Student: The target is the bacterial molybdopterin synthase catalytic subunit, with this sequence: MIEIQVTTEKIPPLQNDDSHTADGAELIFHGRVREEEDGKKLSGIFYEHYEEMAENELQKLAEKTVQKFPISGLSCVHRVGFVQNGEASLRVVIWSKHRAESLEAMAWFISELKTHVPIWKKAVLMRD

The starting design is a 64-residue minibinder: LEERILVFSKKESFEKAVEENKGKKVLEVKEGENFKAIDYFDGNTPTMIMSTTNAEEGFKEYER

The predicted pose of the binder on its target:
């Protein structure tokens, strides 16, 4: 199961739902916008992307991840546009039989996402 | 579902998660140079929370 979304909308609150009873482990990663970068306060981060290409590249990456690692599924939501400090810009969920598989897949997926997916961030400094 | 793992890239989010799990049984505490993990149990599904600023290194250290 693969679900990919690139959106300007807020990522909804995480819900505690046991609908994945067939899987042994659920690994959830949130990338959140920091309040500071290099000692300077941020109001947020602005994410730019190539439309359609970013979503297509995320889909391909998710497919490669499921193929490379023994996982049951992967869900990825990445925000674009302005993301306020303290908010999540990224949520990745991986399901697998055991935690080790999810941890290995997650590390690889995040690394490849940063390297190959055409989404770029620009820090937005807080004004006085 | 036998376990849930929540990973936080931001220290403040991890600290909030620790507070939200206050009072639950602690099954395990594990820590390395690039991660900290606390495994909680509320009688149903164990939930491990983990803090790491470098997922690649933190996850490797956690896995042994």
């Amino acid at each position: 199961m693969i679900e990919i979304q690139v959106t300007t909308e807020k990522i909804p609150p995480l819900q505690n739902d046991d609908s994945h009873t067939a899987d042994g482990a659920e690994l959830i990663f949130h990338g959140r916008v920091r309040e500071e970068e290099d000692g300077k306060k941020l109001s947020g981060i602005f994410y730019e992307h190539y439309e359609e290409m970013a979503e297509n590249e995320l889909q391909k990456l998710a497919e490669k991840t499921v193929q490379k690692f023994p996982i049951s599924g992967l869900s990825c939501v990445h925000r674009v546009g302005f993301v306020q400090n303290g908010e999540a810009s990224l949520r990745v969920v991986i399901w697998s039989k055991h935690r080790a598989e999810s941890l290995e897949a997650m590390a690889w997926f995040i690394s490849e996402l940063k390297t190959h997916v055409p989404i770029w961030k620009k820090a937005v400094l807080m004004r006085d | 579902l036998e376990e849930r793992i929540l990973v936080f890239s931001k220290k403040e989010s991890f600290e909030k998660a620790v507070e939200e799990n206050k009072g639950k049984k602690v099954l395990e505490v594990k820590e390395g140079e690039n991660f900290k993990a606390i495994d909680y149990f509320d009688g149903n599904t164990p939930t491990m929370i983990m803090s790491t600023t470098n997922a690649e290194e933190g996850f490797k250290e956690y896995e042994r």

Tutor: All the structures and outcomes here come from computation rather than measurement.

Student: How does the binder substitution Ala55Ile affect the thermodynamic favourability of binding?

Tutor: It is predicted to go down sharply. Ala55, in the binder's second helix, only grazes target Ala107 and Ile110, and with isoleucine no reliable complex is modelled. A larger, branched side chain may not fit there. The starting design remains the reference, the best so far, on which the next round builds.

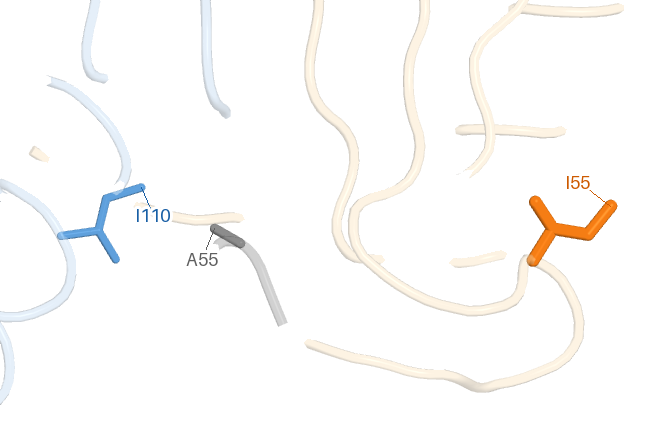
Ala55Ile beside target Ile110, with the old side chain gray, the new one orange and target residues blue. Dashes in these pictures mark polar contacts in a single prediction; the text goes by what most predictions agree on, which may be fewer bonds.

Student: In what direction, if any, would Ser13Glu move binding?

Tutor: Far downward, in the prediction. Ser13, in the binder's first helix, just brushes target Arg32. Glutamate could in principle pair with arginine, but the variant cannot be placed with confidence, and so slight a contact does not explain why.

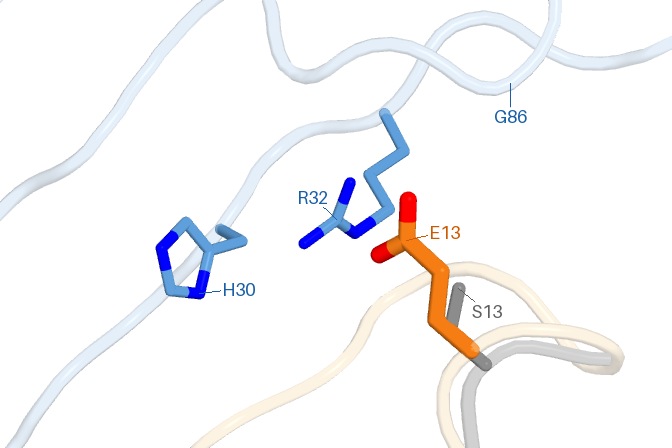
Ser13Glu with target His30, Arg32 and Gly86.

Student: Is Leu1Asn harmful or helpful to the complex?

Tutor: It is predicted to be very harmful. The binder's first residue lies against target Ala25 and Glu26 and shares a backbone hydrogen bond with Thr21. Asparagine leaves the docking uncertain, perhaps because a polar amide replaces leucine's nonpolar packing surface.

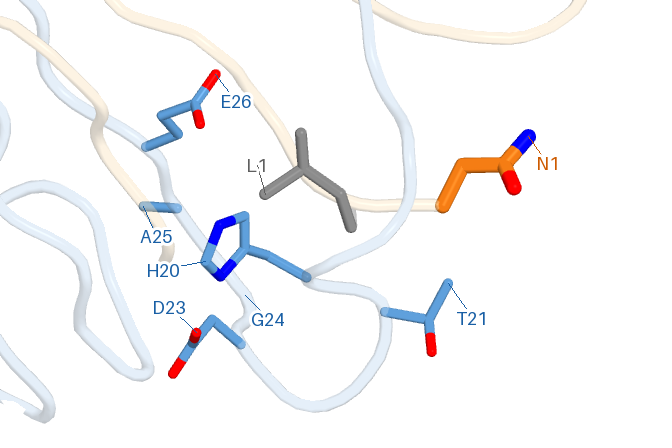
Leu1Asn with target Thr21, Asp23, Ala25 and Glu26.

Student: Is Thr45Lys an upgrade?

Tutor: Yes, a predicted upgrade, and it becomes the reference. Neither residue at this binder loop position keeps a steady hold on the target. Elsewhere, binder Leu1 gains packing with target Asp23, binder Arg4 a hydrogen bond to the backbone of target Gln15, and binder Lys10 contact with target Arg32. The effect seems indirect, and the contacts do not show how it arises.

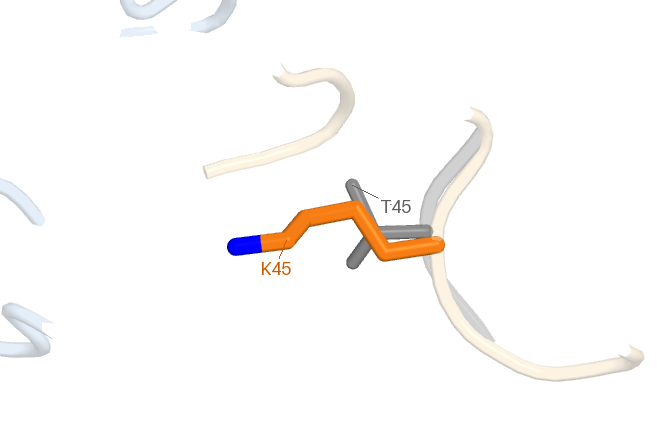
Thr45Lys, with no target residue close enough to be drawn.

Student: Tell me what Ser13Trp does to affinity for the target.

Tutor: It greatly lowers the predicted affinity. Serine's faint contact with target Arg32 gives way to a complex with no dependable arrangement. Since glutamate and tryptophan differ chemically but are both larger than serine, space may be limited here.

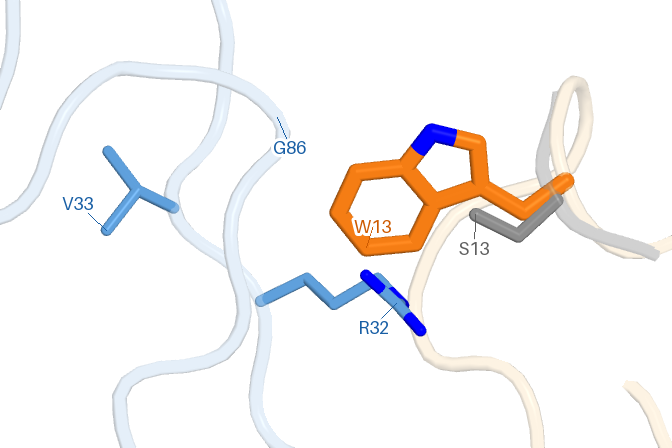
Ser13Trp with target Arg32, Val33 and Gly86.

Student: Could you help me understand the effect of Phe59Gly on how well the binder recognises the target?

Tutor: Modelled recognition suffers badly. Phe59 reaches from the binder's second helix to Leu103, Met106 and Ala107 on a target helix. Glycine has no side chain to cover that hydrophobic patch and also tends to destabilise helices. Either could explain why no convincing complex emerges.

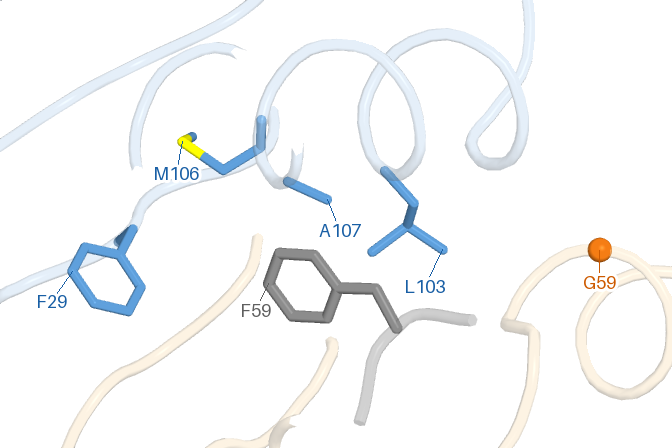
Phe59Gly with target Phe29, Leu103, Met106 and Ala107.

Student: How does Ser9Asp affect the favourability of binding?

Tutor: It goes up greatly in the prediction, so Asp9 joins Lys45 in the reference. Serine in this binder loop hydrogen-bonds to the backbone of target His30 and Arg32. Aspartate keeps only the Arg32 bond but rests against target Phe29 and Gly31, while binder Lys10 gains its own bond to the Arg32 backbone. The loop may therefore sit more snugly. Despite the opposite charges, no salt bridge with Arg32 appears.

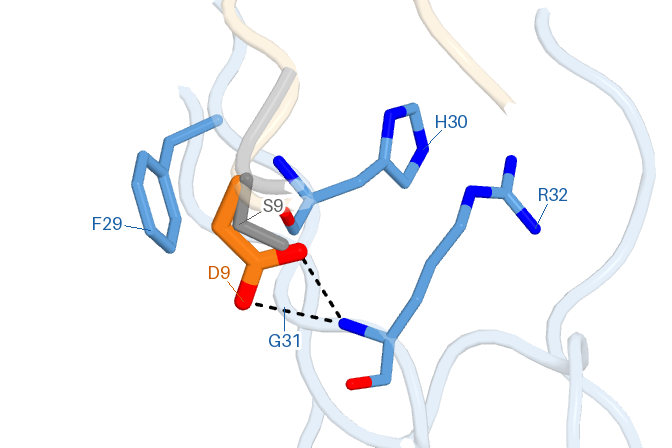
Ser9Asp with target Phe29, His30, Gly31 and Arg32.

Student: Which way, if any, would Arg4His move binding?

Tutor: Steeply downward, as computed. Arg4, on the binder's first strand, forms a salt bridge with target Glu26, lies against Ile28 and hydrogen-bonds to the Gln15 backbone. Histidine is shorter and mostly uncharged, so it probably cannot do all three jobs, and the binder's placement becomes unreliable.

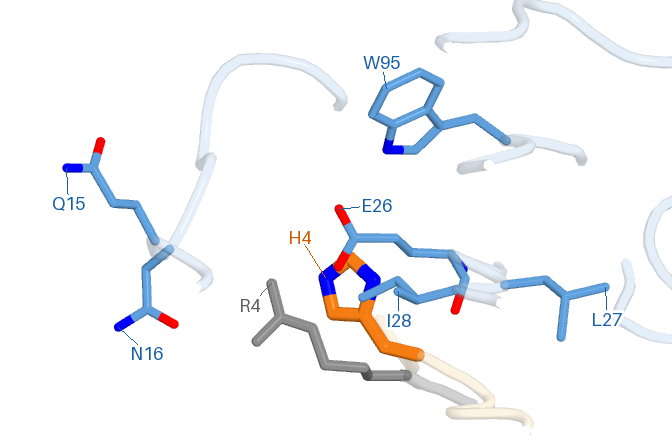
Arg4His with target Gln15, Glu26 and Ile28.

Student: Does Ala55Gly harm or help the complex?

Tutor: It is predicted to do severe harm, leaving no trustworthy pose. Glycine removes the methyl group near target Ala107 and Ile110 and may loosen the binder's helix. Taken with isoleucine, this suggests the position needs a residue that is both small and favourable to a helix.

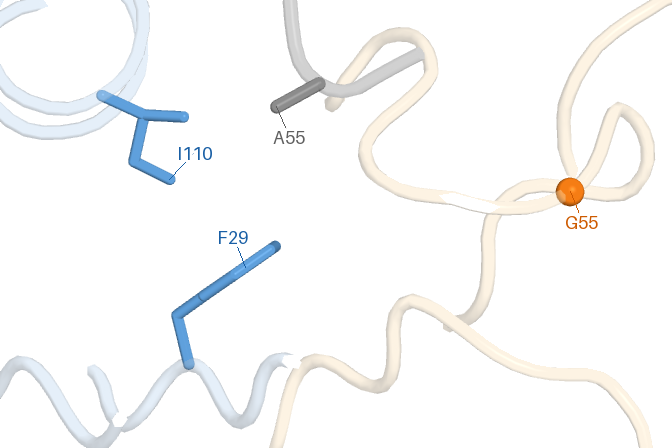
Ala55Gly with target Phe29 and Ile110.

Student: Is Asp39Ser an upgrade?

Tutor: No, a large predicted downgrade. Asp39, on the binder's third strand, makes a salt bridge with target Arg99. Serine is polar but neutral, and losing that charge pair may be why the modelled complex is no longer well defined.

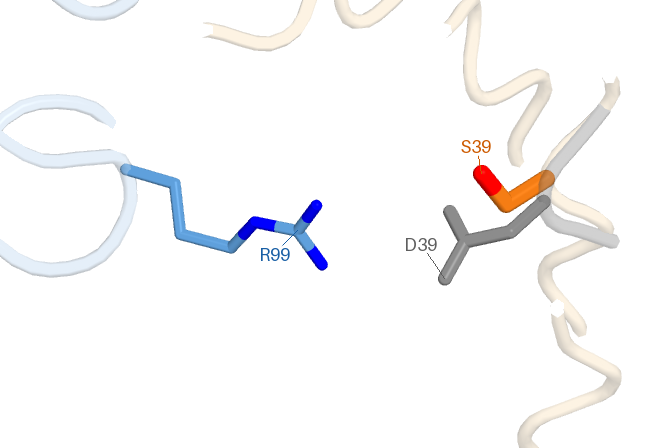
Asp39Ser with target Arg99.

Student: Tell me what Glu2Lys does to affinity.

Tutor: It lowers the expected affinity a great deal, with no clear docking. Glu2, in the binder's opening loop, touches target Gly24 and shares a backbone hydrogen bond with it. Lysine could make the same bond, so these contacts give no explanation. The charge reversal may matter, though Glu2 shows no salt bridge to the target.

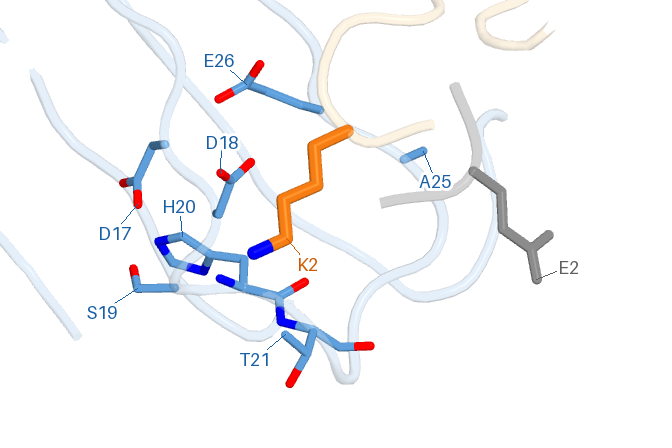
Glu2Lys with target Asp17, Asp18, His20 and Glu26.

Student: I wonder how Asp39Leu affects recognition of the target.

Tutor: Predicted recognition suffers heavily, and the binder finds no assured position. Leucine is close to aspartate in shape but cannot form the salt bridge with target Arg99. With polar and nonpolar replacements both faring poorly, the negative charge looks like the important feature.

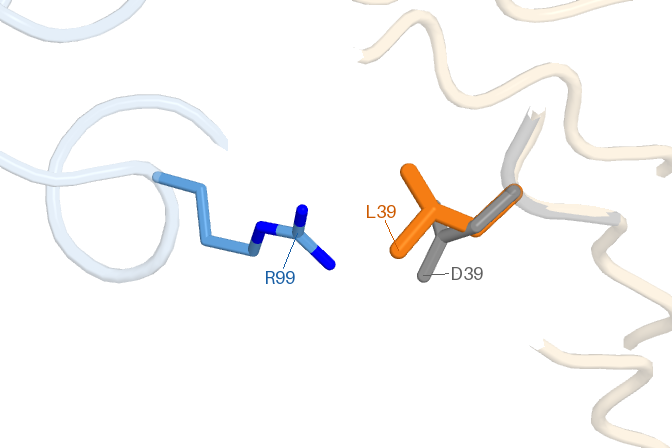
Asp39Leu with target Arg99.

Student: What happens to the favourability of binding with Met48Asp?

Tutor: It is computed to drop sharply. Met48, on the binder's fourth strand, makes only glancing contact with target Arg99, and aspartate yields no credible complex. A short, charged side chain may disturb the packing around this strand, even with an arginine nearby.

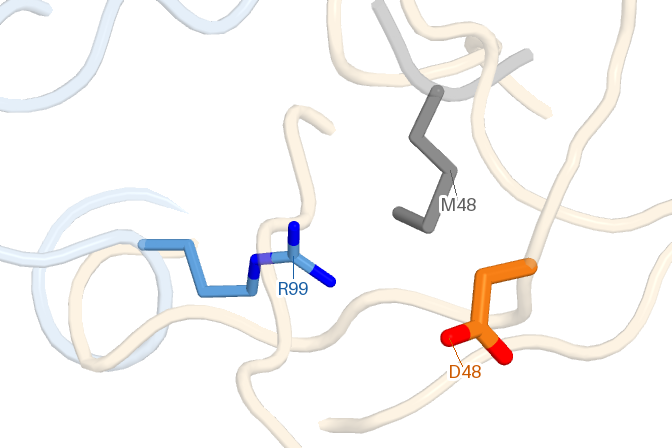
Met48Asp with target Arg99.

Student: In what direction, if any, would Glu63Leu move binding?

Tutor: Upward, in the prediction, and Leu63 is carried into the reference. Glu63, in the binder's second helix, lies against target Ala100 and Leu103 but puts its negative charge near target Glu104. Leucine nestles against all three, and binder Met48 now settles against target Arg99. The likely benefit is relief of repulsion, along with a better match to a largely nonpolar patch.

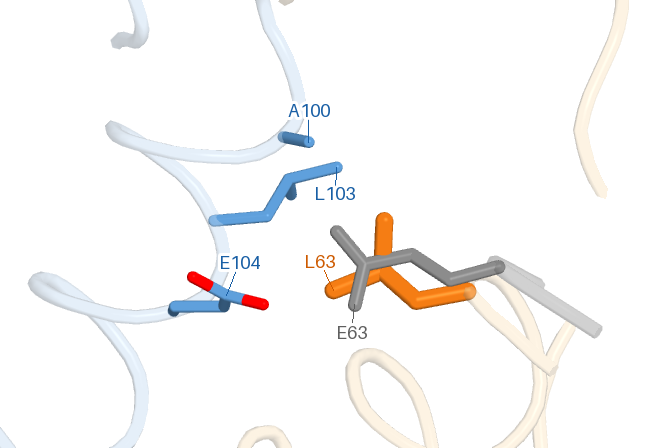
Glu63Leu with target Ala100, Leu103 and Glu104.

Student: Is Arg4Glu harmful or helpful?

Tutor: Harmful, as modelled. The salt bridge with target Glu26, the bond to the Gln15 backbone and the contact with Ile28 all disappear. Glutamate instead sits against Glu26, like charge beside like. As in the histidine round, arginine's reach and positive charge seem to be what is missing.

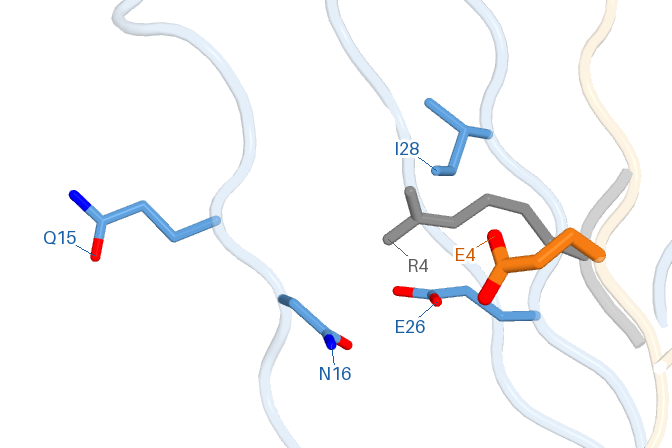
Arg4Glu with target Gln15, Asn16, Glu26 and Ile28.

Student: Is Met48Tyr an upgrade?

Tutor: No, it is predicted to be a major downgrade. Tyrosine keeps methionine's contact with target Arg99, and binder Leu1 gains one with target Ala25, but the salt bridge from binder Asp39 to Arg99 is lost. The rigid ring may crowd an arrangement that flexible methionine accommodates.

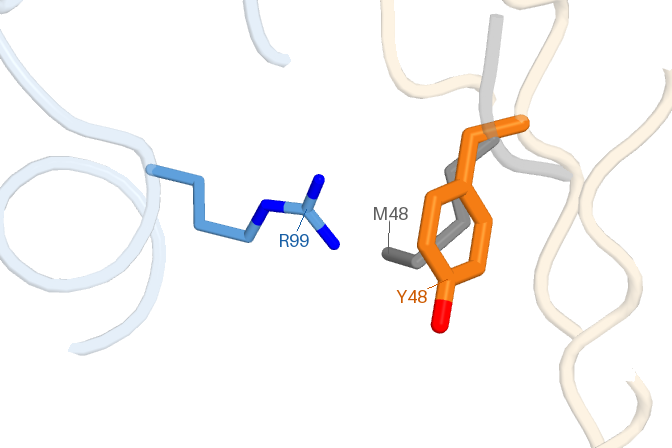
Met48Tyr with target Arg99.

Student: Tell me what Ile5Tyr does to affinity.

Tutor: It lowers the computed affinity greatly. Ile5, on the binder's first strand, makes backbone hydrogen bonds with target Glu26 and Ile28 and touches Leu27 and Arg99. Tyrosine keeps all of this, adding contact with target Ala25 and a hydrogen bond to Arg99. However, binder Glu3 loses its packing against those two residues, and binder Asp39 loses its salt bridge. The ring apparently gains contacts at its neighbours' expense.

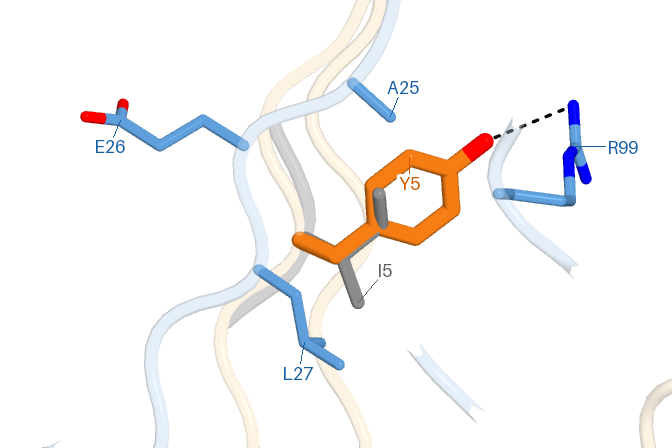
Ile5Tyr with target Ala25, Glu26, Leu27 and Arg99.

Student: Could you explain the effect of Glu3Ala on recognition?

Tutor: Recognition is predicted to suffer. Alanine preserves the binder strand's backbone hydrogen bonds with target Gly24 and Glu26, but gives up glutamate's salt bridge with Arg99 and its packing against Ala25 and Arg99. Binder Met48 also loses its packing against that arginine. The surviving strand pairing may limit the damage.

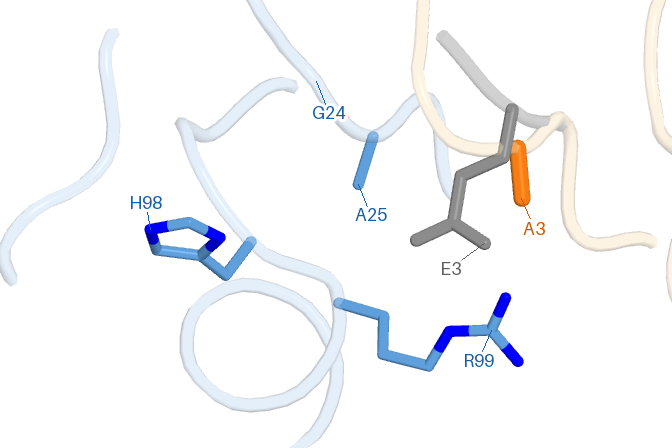
Glu3Ala with target Gly24, Ala25, His98 and Arg99.

Student: How does Met48Glu affect the favourability of binding?

Tutor: It falls a long way in the prediction. Methionine rests against target Arg99 in the reference, whereas glutamate leaves the complex unresolved. Glutamate is nearer to methionine's length than aspartate is, so shortness alone is unlikely to be the problem. All three replacements fit a preference for a flexible, nonpolar side chain.

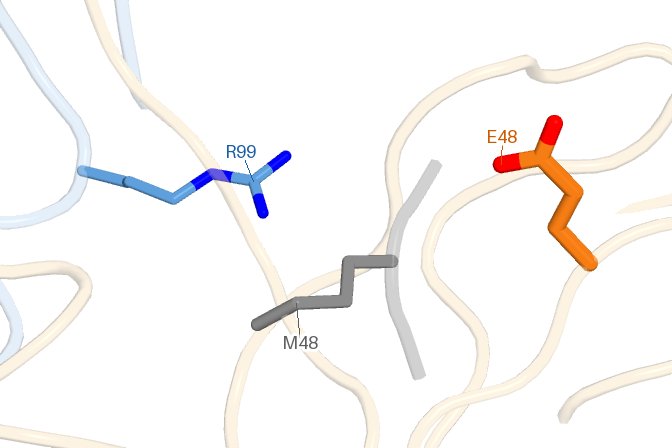
Met48Glu with target Arg99.

Student: Which design comes out best overall?

Tutor: The one carrying Ser9Asp/Thr45Lys/Glu63Leu. It has a confidently modelled interface and is predicted to bind far better than the start.

Its sequence is: LEERILVFDKKESFEKAVEENKGKKVLEVKEGENFKAIDYFDGNKPTMIMSTTNAEEGFKEYLR

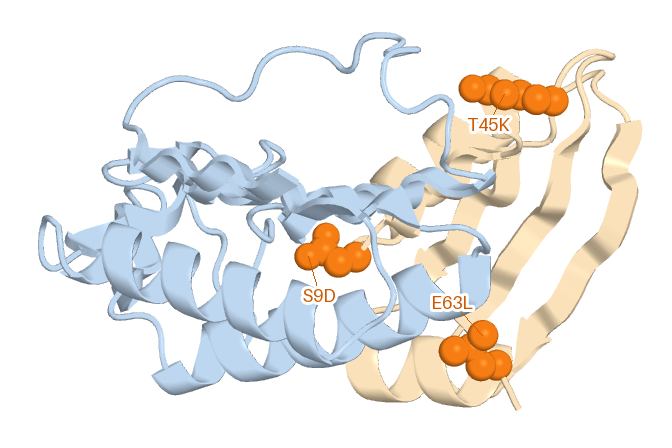
The whole final complex, with the target pale blue, the binder pale orange and the Ser9Asp/Thr45Lys/Glu63Leu side chains as orange spheres.

Student: So what does this target want from a binder?

Tutor: The predictions favour a first strand that pairs, backbone to backbone, along target Gly24 to His30, with a long, positive Arg4 reaching target Glu26. Just beyond it, they prefer Asp9 in the binder loop that meets target Phe29, Gly31 and Arg32.

Around target Arg99, they favour two acidic binder residues, Glu3 and Asp39, with nonpolar Ile5 and Met48 alongside. Binder Tyr62 also hydrogen-bonds to that arginine, though no round tests it. Against the target helix bearing Leu103, they favour hydrophobic Phe59 and Leu63, with small Ala55 at the edge. Binder Leu1, Glu2 and Lys45 are preferred too, for less certain reasons.

They disfavour bulk at binder positions 13 and 55, glycine in the second helix, acidic residues at position 48 or facing target Glu26 and Glu104, and tyrosine at positions 5 or 48, where it costs a salt bridge to target Arg99.